# Binder edits along a helical site on a Phascolarctobacterium succinatutens protein

A phenylalanine at one end of the target site is the easiest place to get your bearings, because side chains from two binder helices close around it. The target is a helix-turn-helix domain protein from Phascolarctobacterium succinatutens, and the design is a 90-residue minibinder. All structures and binding effects here are computed, and none has been checked by experiment.

Target sequence: MNERLKLLRKALKLNQQEFADKIQVNRSTVAGYERGSTNLSERTITDICRVFYVNEDWLRAGEGDMFRARNTTNEELALQVGKLLKTDDEFTKNLFLEYLKLPPEMKTLFEDFVHNLAKSK

Starting binder: SLAVPGDTPSEAAFRPLARELHRRFRRMVREALARARDPRARRLLERALAEAERGLRMVEAGEDPMEIFRQFVRLMEPMVEYRRYVRAQQ

Folding the sequences together gives this model.
């Protein structure tokens, strides 16, 4: 894990201080991680993977690609909402707002109904 | 076209979608009503059917698209109650 962490930092083109700042630890802590003298906590592994879009299986065990897809569901949603907010399409903005404010059971009913429409045609 | 003078492009595009949503929901309710024997289940489905028919009348009348969407939400209320009721009978 320690050698893969160093490979990650180099691939990101960050020095130890810059890397440390991104995950909110001291530079000396990052240096300890890379030497293997400091163990990464489960929280720190999660933070690294979230902040830098790292494939956790690769970081832990070297399996698969170093990076996962840059656009998670949440990041894609934020992008599309940002595009919508920049438009002057007030009707569509209000329609999404009304949908988002629906009670959970109504959202589930609507989602099931829309899903069944896609299957039937 | 269901478009109404003064519609924005997105409002105009929504009207045929709203009509299709109400029509398909009405079909689903009618099918369930044809099979339902239980009086409570039947009353909930009859409420949903009435709300679906009201929504279709609103589309035909060219009412405000946001109000048409809110009518579809009102249609969903008795259907949520129906699904709870039927699940509780199992």
């Amino acid at each position: 894990m320690n050698e893969r962490l160093k490979l990650l930092r180099k691939a990101l083109k960050l020095n130890q201080q810059e890397f440390a700042d991104k995950i909110q630890v001291n530079r000396s802590t990052v240096a300890g991680y890379e030497r293997g003298s400091t163990n990464l906590s489960e929280r720190t592994i999660t933070d690294i993977c979230r902040v830098f879009y790292v494939n956790e299986d690769w970081l832990r065990a070297g399996e698969g690609d170093m990076f996962r897809a840059r656009n998670t569901t949440n990041e894609e949603l934020a992008l599309q909402v940002g595009k919508l907010l920049k438009t002057d399409d007030e009707f569509t903005k209000n329609l999404f707002l009304e949908y988002l404010k629906l009670p959970p059971e109504m959202k589930t009913l609507f989602e099931d109904f829309v899903h069944n429409l896609a299957k039937s045609k | 076209s269901l478009a109404v003078p003064g519609d924005t492009p997105s409002e105009a595009a929504f009207r045929p979608l709203a009509r299709e949503l109400h029509r398909r929901f009405r079909r689903m309710v009618r099918e369930a009503l044809a099979r339902a024997r239980d009086p409570r289940a039947r009353r909930l489905l009859e409420r949903a059917l009435a709300e679906a028919e009201r929504g279709l009348r609103m589309v035909e009348a060219g009412e405000d698209p946001m109000e048409i969407f809110r009518q579809f939400v009102r249609l969903m209320e008795p259907m949520v109650e129906y699904r709870r009721y039927v699940r509780a009978q199992q």

That landmark is target Phe91. From there the site runs through Leu95, Met106, Leu109, Phe110 and Phe113 to Leu117, with acidic residues alongside. The binder covers it with helices 1 and 3. Each round edits the best design so far, called the reference, and is compared with it.

## Round 1: Glu11Phe and Arg24Trp

Glu11Phe and Arg24Trp together are expected to weaken the complex. In the starting binder these residues lie far apart on helix 1, with Glu11 against target Phe91, and Arg24 against target Phe113 and Leu117 while hydrogen bonding to Ser120. The variant has no reliable bound structure. Big rings may fit poorly here, but neither edit can be blamed individually, and both are dropped.

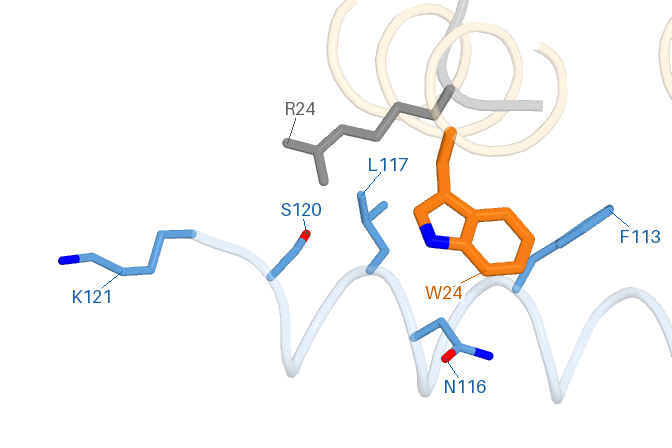
Arg24Trp, with the old side chain in gray, the new one in orange, and target residues including Phe113, Leu117 and Ser120 in blue. Dashes in these pictures mark polar contacts in a single prediction; only those that persist from model to model count as bonds in the text.

## Round 2: Phe72Trp

With Phe72Trp in place, the binder is predicted to underperform the reference. Phe72, on helix 3, rests against target Phe110. Tryptophan is still aromatic, but its larger ring system may not fit that space. This is only an inference, since the variant's placement is uncertain. Phe72 stays.

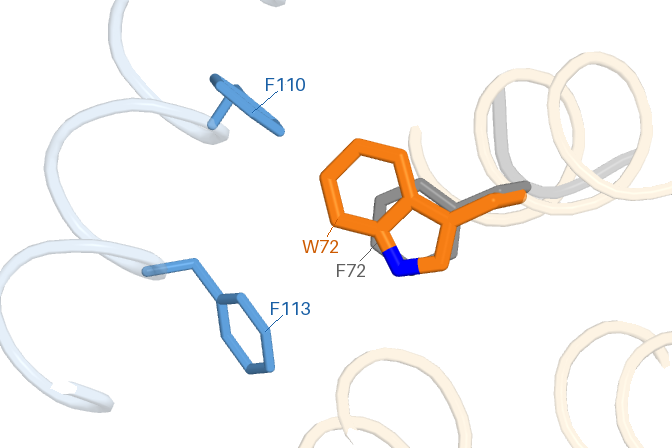
Phe72Trp beside target Phe110 and Phe113.

## Round 3: Phe14Leu

In this binder, Phe14Leu reduces predicted binding. Phe14 reaches from helix 1 to target Phe91 and Leu95, whereas the leucine variant cannot be positioned with confidence. Leucine is hydrophobic too, so the loss suggests that the ring's size or flat face matters. The edit is dropped.

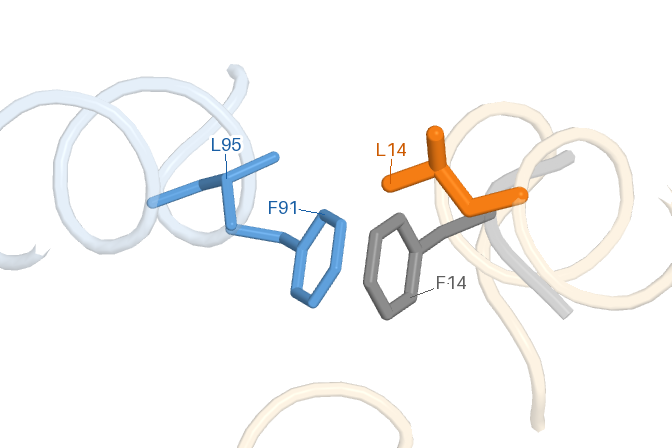
Phe14Leu next to target Phe91 and Leu95.

## Round 4: Ser10Tyr and Phe14Leu

Pairing Ser10Tyr with Phe14Leu is expected to weaken the complex. Besides losing the ring at position 14, helix 1 trades a small serine, hydrogen bonded to target Asp89, for a bulky aromatic. No dependable complex emerges. Phe14Leu is already unfavorable alone, so all we learn about tyrosine is that it fails to rescue it. Neither edit is kept.

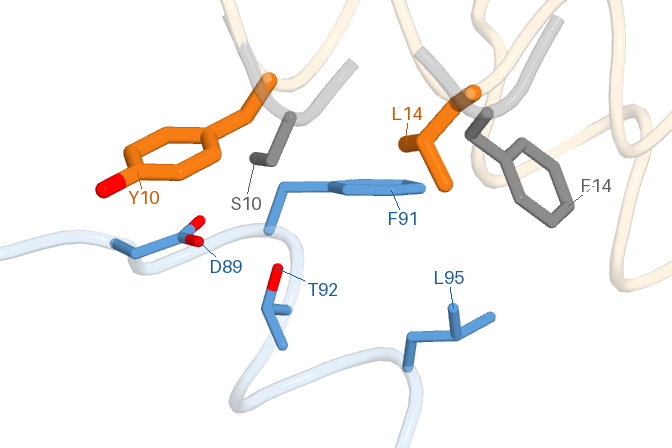
Ser10Tyr and Phe14Leu laid onto the earlier design's pose, with target Asp89, Phe91, Thr92 and Leu95.

## Round 5: Pro65Phe

With Pro65Phe, the modeled binder falls behind the reference. Pro65 sits early in helix 3 and touches target Phe91. A second aromatic ring could in principle stack there, but the model supports no definite arrangement. Compact proline may suit both the available space and the start of the helix, and it remains.

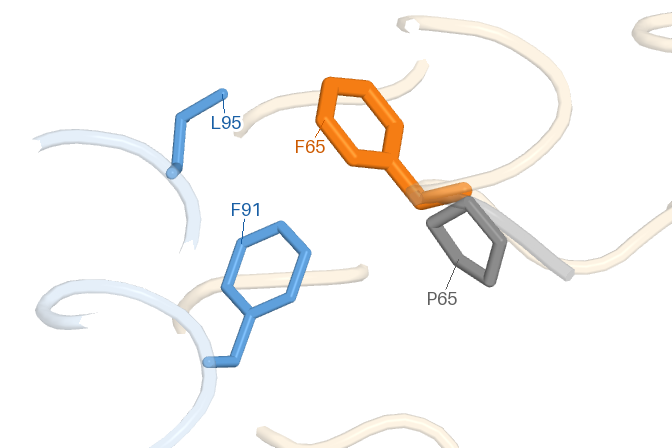
Pro65Phe near target Phe91 and Leu95.

## Round 6: Arg84Lys

Arg84Lys leaves predicted binding about the same. Arg84, late in helix 3, forms a salt bridge with target Glu105. Lysine keeps that bridge and also lies against the glutamate, which suggests that either long, positive side chain will do. With no clear gain, the reference keeps arginine.

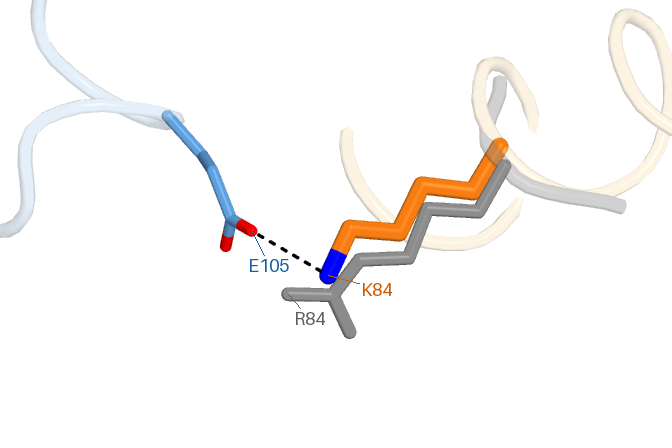
Arg84Lys with target Glu105.

## Round 7: Phe14Asn

Phe14Asn is expected to weaken the complex. It replaces the ring contacting target Phe91 and Leu95 with a small polar amide, and the binding geometry becomes uncertain. Asparagine is a poor partner for nonpolar surfaces and, like leucine, probably covers too little of this one. Phe14 is retained.

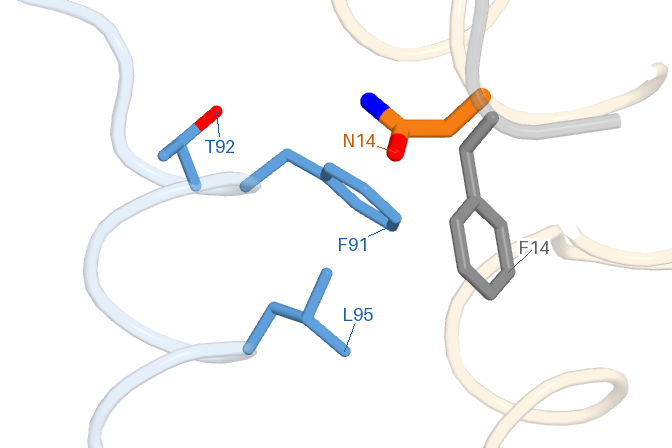
Phe14Asn among target Phe91, Thr92 and Leu95.

## Round 8: Met76Val

Carrying Met76Val, the binder is predicted to do worse than the reference. Met76 extends from the middle of helix 3 to target Leu109 and Phe110. Valine's contacts cannot be assigned, but it is shorter and branches at the beta carbon, which could cost both reach and helix stability. The edit is set aside.

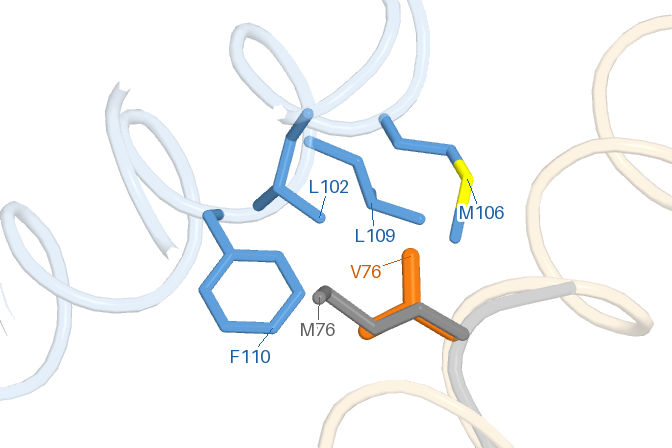
Met76Val with target Leu102, Met106, Leu109 and Phe110.

## Round 9: Met76Thr

Met76Thr also reduces computed binding. Threonine is shaped much like valine and brings a hydroxyl to the position facing target Leu109 and Phe110. Again there is no trustworthy bound model. Both short, branched replacements lose, so methionine's length and flexibility look like the useful features, and it stays.

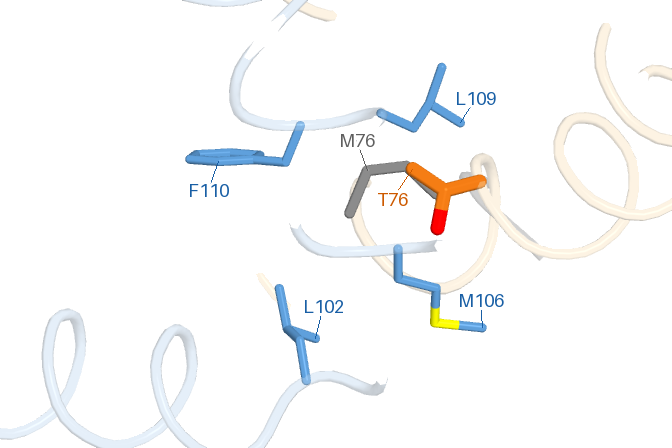
Met76Thr with target Leu102, Met106, Leu109 and Phe110.

## Round 10: Val80Lys

Val80Lys is expected to loosen the complex. Val80, on helix 3, nestles against target Glu105 and Met106. You might imagine lysine pairing with the glutamate, but the variant settles into no convincing position. Putting a charge beside Met106 may cost more than such a pair could return. Valine is kept.

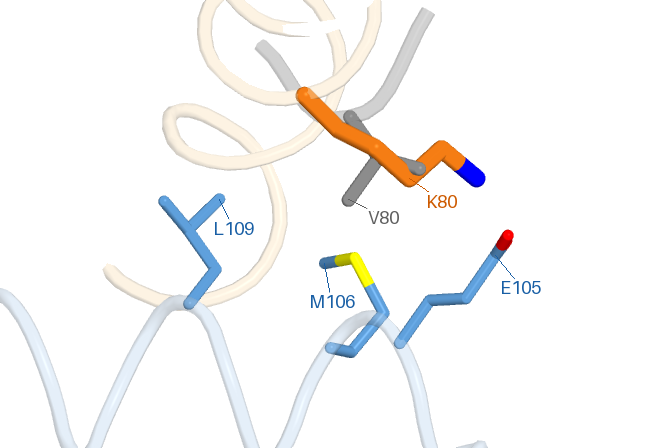
Val80Lys beside target Glu105, Met106 and Leu109.

## Round 11: Met66Ile

With Met66Ile in place, the binder trails the reference in the predictions. Met66, early in helix 3, fits against target Phe91, Asn94 and Leu95. Isoleucine has a similar volume, but its branched shape may follow that surface less well. Its own contacts are unresolved, and the starting design remains the reference.

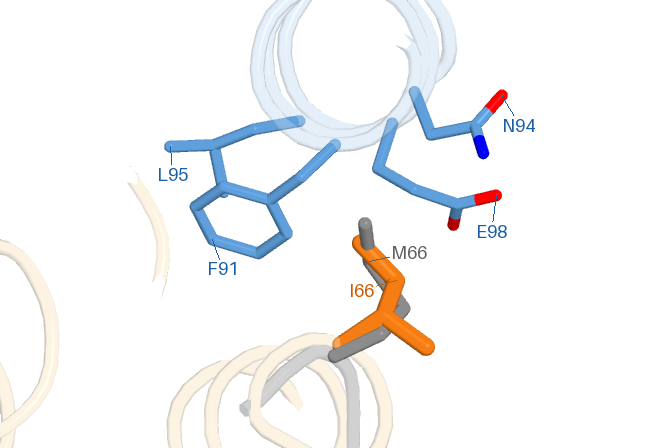
Met66Ile near target Phe91, Asn94, Leu95 and Glu98.

## Round 12: Arg24Glu

In this binder, Arg24Glu boosts predicted binding. Glutamate keeps arginine's packing against target Phe113 and Leu117 but loses the hydrogen bond to Ser120, so the contacts alone don't explain the gain. Electrostatics might, since target Lys121 is nearby and this stretch of binder helix 1 is rich in arginine. Glu24 is carried forward in the new reference.

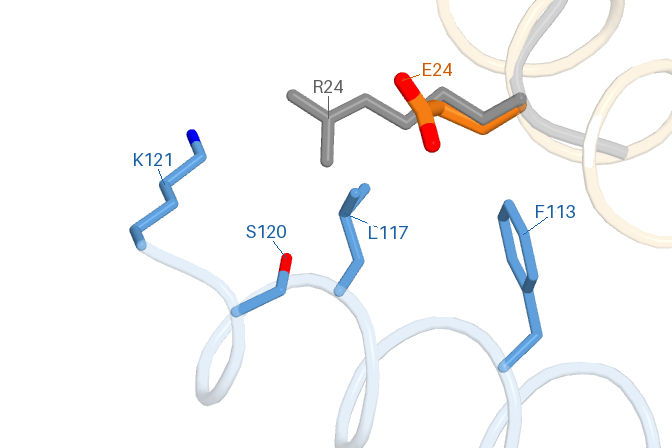
Arg24Glu with target Phe113, Leu117, Ser120 and Lys121.

## Round 13: Ser10Pro

Ser10Pro is expected to weaken the complex severely. In the current reference, Ser10 hydrogen bonds to target Asp89 and Thr92. Proline has neither a hydroxyl nor a backbone NH to donate, and it restricts the backbone at the start of helix 1. Either effect could explain why no reliable complex is found. Serine stays.

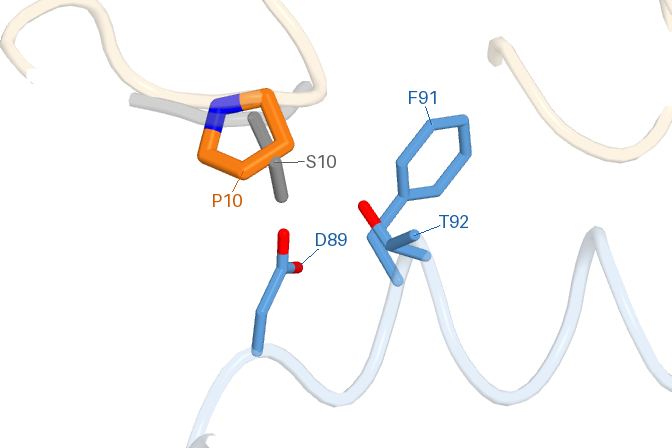
Ser10Pro beside target Asp89, Phe91 and Thr92.

## Round 14: Phe14Leu alongside Glu24

With Phe14Leu added to the Glu24 design, the binder is predicted to fall far below the reference. Phe14 still contacts target Phe91 and Leu95 before the edit, and the binder's placement is again doubtful afterward. The gain farther along helix 1 apparently does not make this ring dispensable, and the edit is dropped.

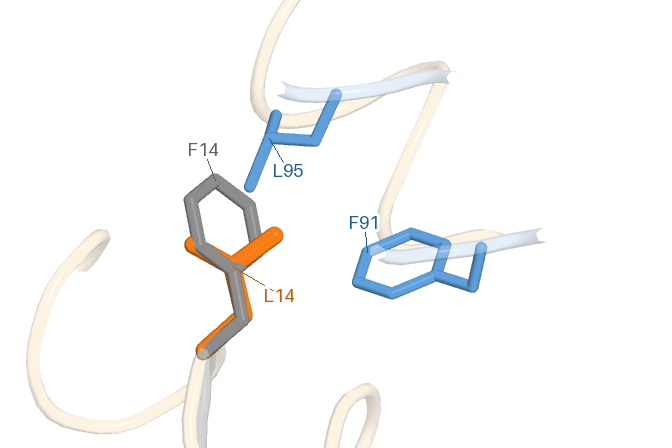
Phe14Leu with target Phe91 and Leu95.

## Round 15: Phe69Trp

Phe69Trp improves modeled binding. In the reference, Phe69 on helix 3 touches target Leu95. Tryptophan holds that contact and also reaches target Phe110, while binder Phe72 picks up target Phe113. The larger ring seems to bridge the middle of the hydrophobic surface. The same substitution loses at position 72, so the value of extra bulk depends on where you put it. Trp69 joins Glu24 in the reference.

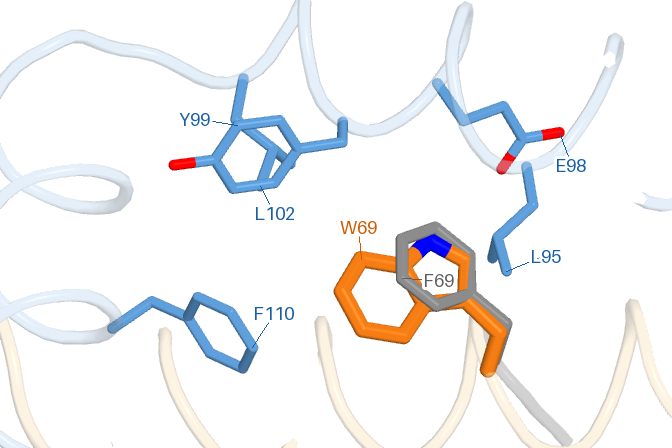
Phe69Trp among target Leu95, Glu98, Tyr99, Leu102 and Phe110.

## Round 16: Met66Tyr

Met66Tyr is expected to weaken the complex. Tyrosine still touches target Phe91 and Asn94, even adding a hydrogen bond to Asn94, but gives up Leu95. Binder Trp69 gains target Glu98 while losing Phe110, and binder Phe72 loses target Phe113. The new hydrogen bond apparently cannot pay for the lost hydrophobic packing. Together with Met66Ile, this argues for a flexible, unbranched side chain, and methionine remains.

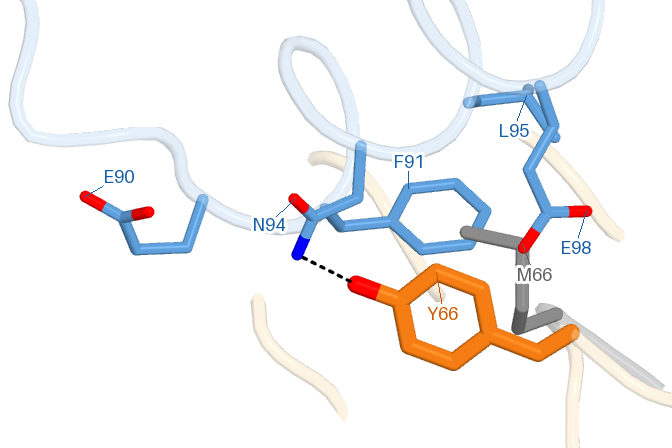
Met66Tyr near target Phe91, Asn94, Leu95 and Glu98.

## Round 17: Ser10Lys

With Ser10Lys, the binder is predicted to underperform the reference. Serine's hydrogen bond to target Asp89 gives way to simple contact, with no salt bridge despite the opposite charges. A short hydroxyl probably meets the aspartate at a better distance and angle than a long, mobile lysine can. Ser10 is kept.

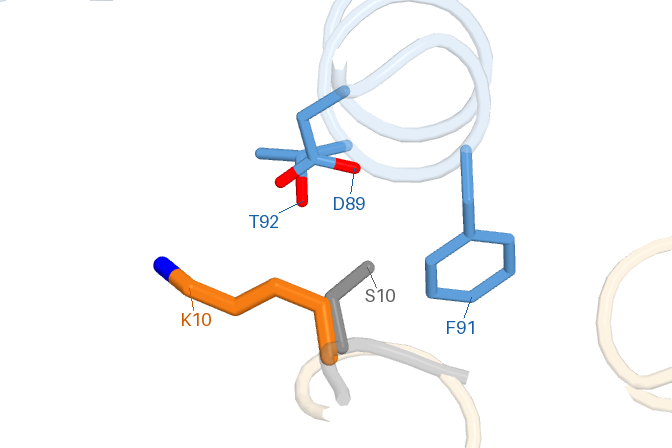
Ser10Lys beside target Asp89, Phe91 and Thr92.

## Round 18: Glu20Asp and Phe25Gly

Together, Glu20Asp and Phe25Gly boost predicted binding. Both lie on helix 1. Position 20 exchanges a salt bridge with target Lys121 for contact with Leu117. Position 25 gives up its packing against target Leu109 and Phe113, leaving glycine only grazing Phe113.

Those losses come with gains nearby: binder Leu21 reaches target Leu117, and binder Glu24 touches and hydrogen bonds to target Asn116. Glycine usually destabilizes a helix, but smaller side chains may let this one settle closer to the target. This round cannot divide the credit, and both edits enter the reference.

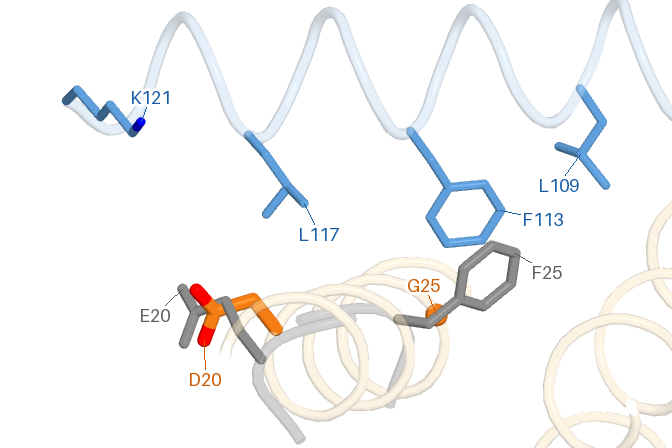
Phe25Gly and Glu20Asp with target Leu109, Phe113, Leu117 and Lys121.

## Round 19: Gly25Phe

Gly25Phe is expected to weaken the complex. The restored ring regains target Leu109 and Phe113, but binder Asp20 and Leu21 both lose target Leu117, and binder Ser10 loses its hydrogen bond to target Thr92. Because Asp20 is unchanged, this isolates a preference for glycine over phenylalanine in this background. The ring may make good local contacts while propping the rest of helix 1 out of position. Gly25 stays.

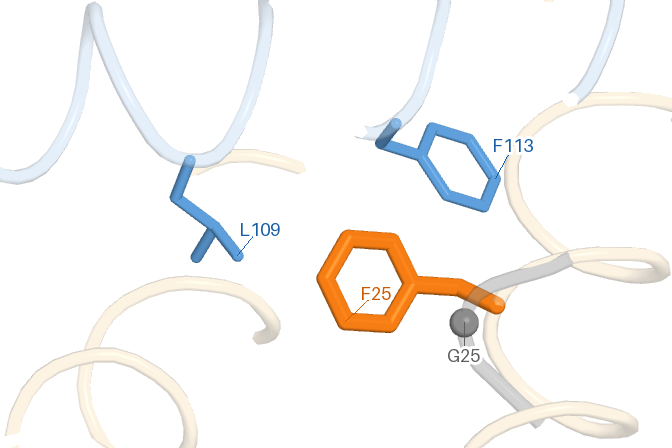
Gly25Phe next to target Leu109 and Phe113.

## The resulting design

The best design overall comes from round 18 and carries Glu20Asp, Arg24Glu, Phe25Gly and Phe69Trp. Its predicted binding is far better than that of the start, and its interface is modeled with confidence.

Final binder: SLAVPGDTPSEAAFRPLARDLHREGRRMVREALARARDPRARRLLERALAEAERGLRMVEAGEDPMEIWRQFVRLMEPMVEYRRYVRAQQ

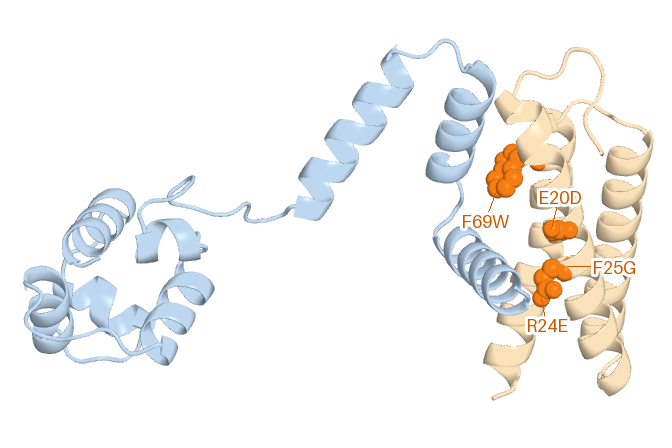
The whole final complex, with the target in pale blue, the binder in pale orange and side chains that differ from the start as orange spheres.

## What this target wants from a binder

Around target Phe91 and Leu95, the predictions favor an aromatic ring at binder position 14, compact proline at 65 and flexible methionine at 66. Beside them, small Ser10 supplies hydrogen bonds to target Asp89 and Thr92. The largest predicted losses come from putting proline at 10 or leucine at 14 in the Glu24 design.

Across the middle, they favor nonpolar side chains matched to the space: binder Trp69 spanning target Leu95 and Phe110, phenylalanine over tryptophan at 72, long methionine at 76 and valine over lysine at 80. Positive charge fits along the acidic edge, where binder Arg70 pairs with target Glu98, Arg83 with Asp112, and Arg84 and Arg87 with Glu105. Of these, only position 84 is varied, and lysine serves about equally well.

Near target Phe113, Asn116 and Leu117, the models prefer glutamate to arginine at binder position 24 and, alongside Asp20, glycine to phenylalanine at 25. They argue against beta-branched replacements at 66 and 76, and against bulky residues that gain a local contact while costing their neighbors their packing.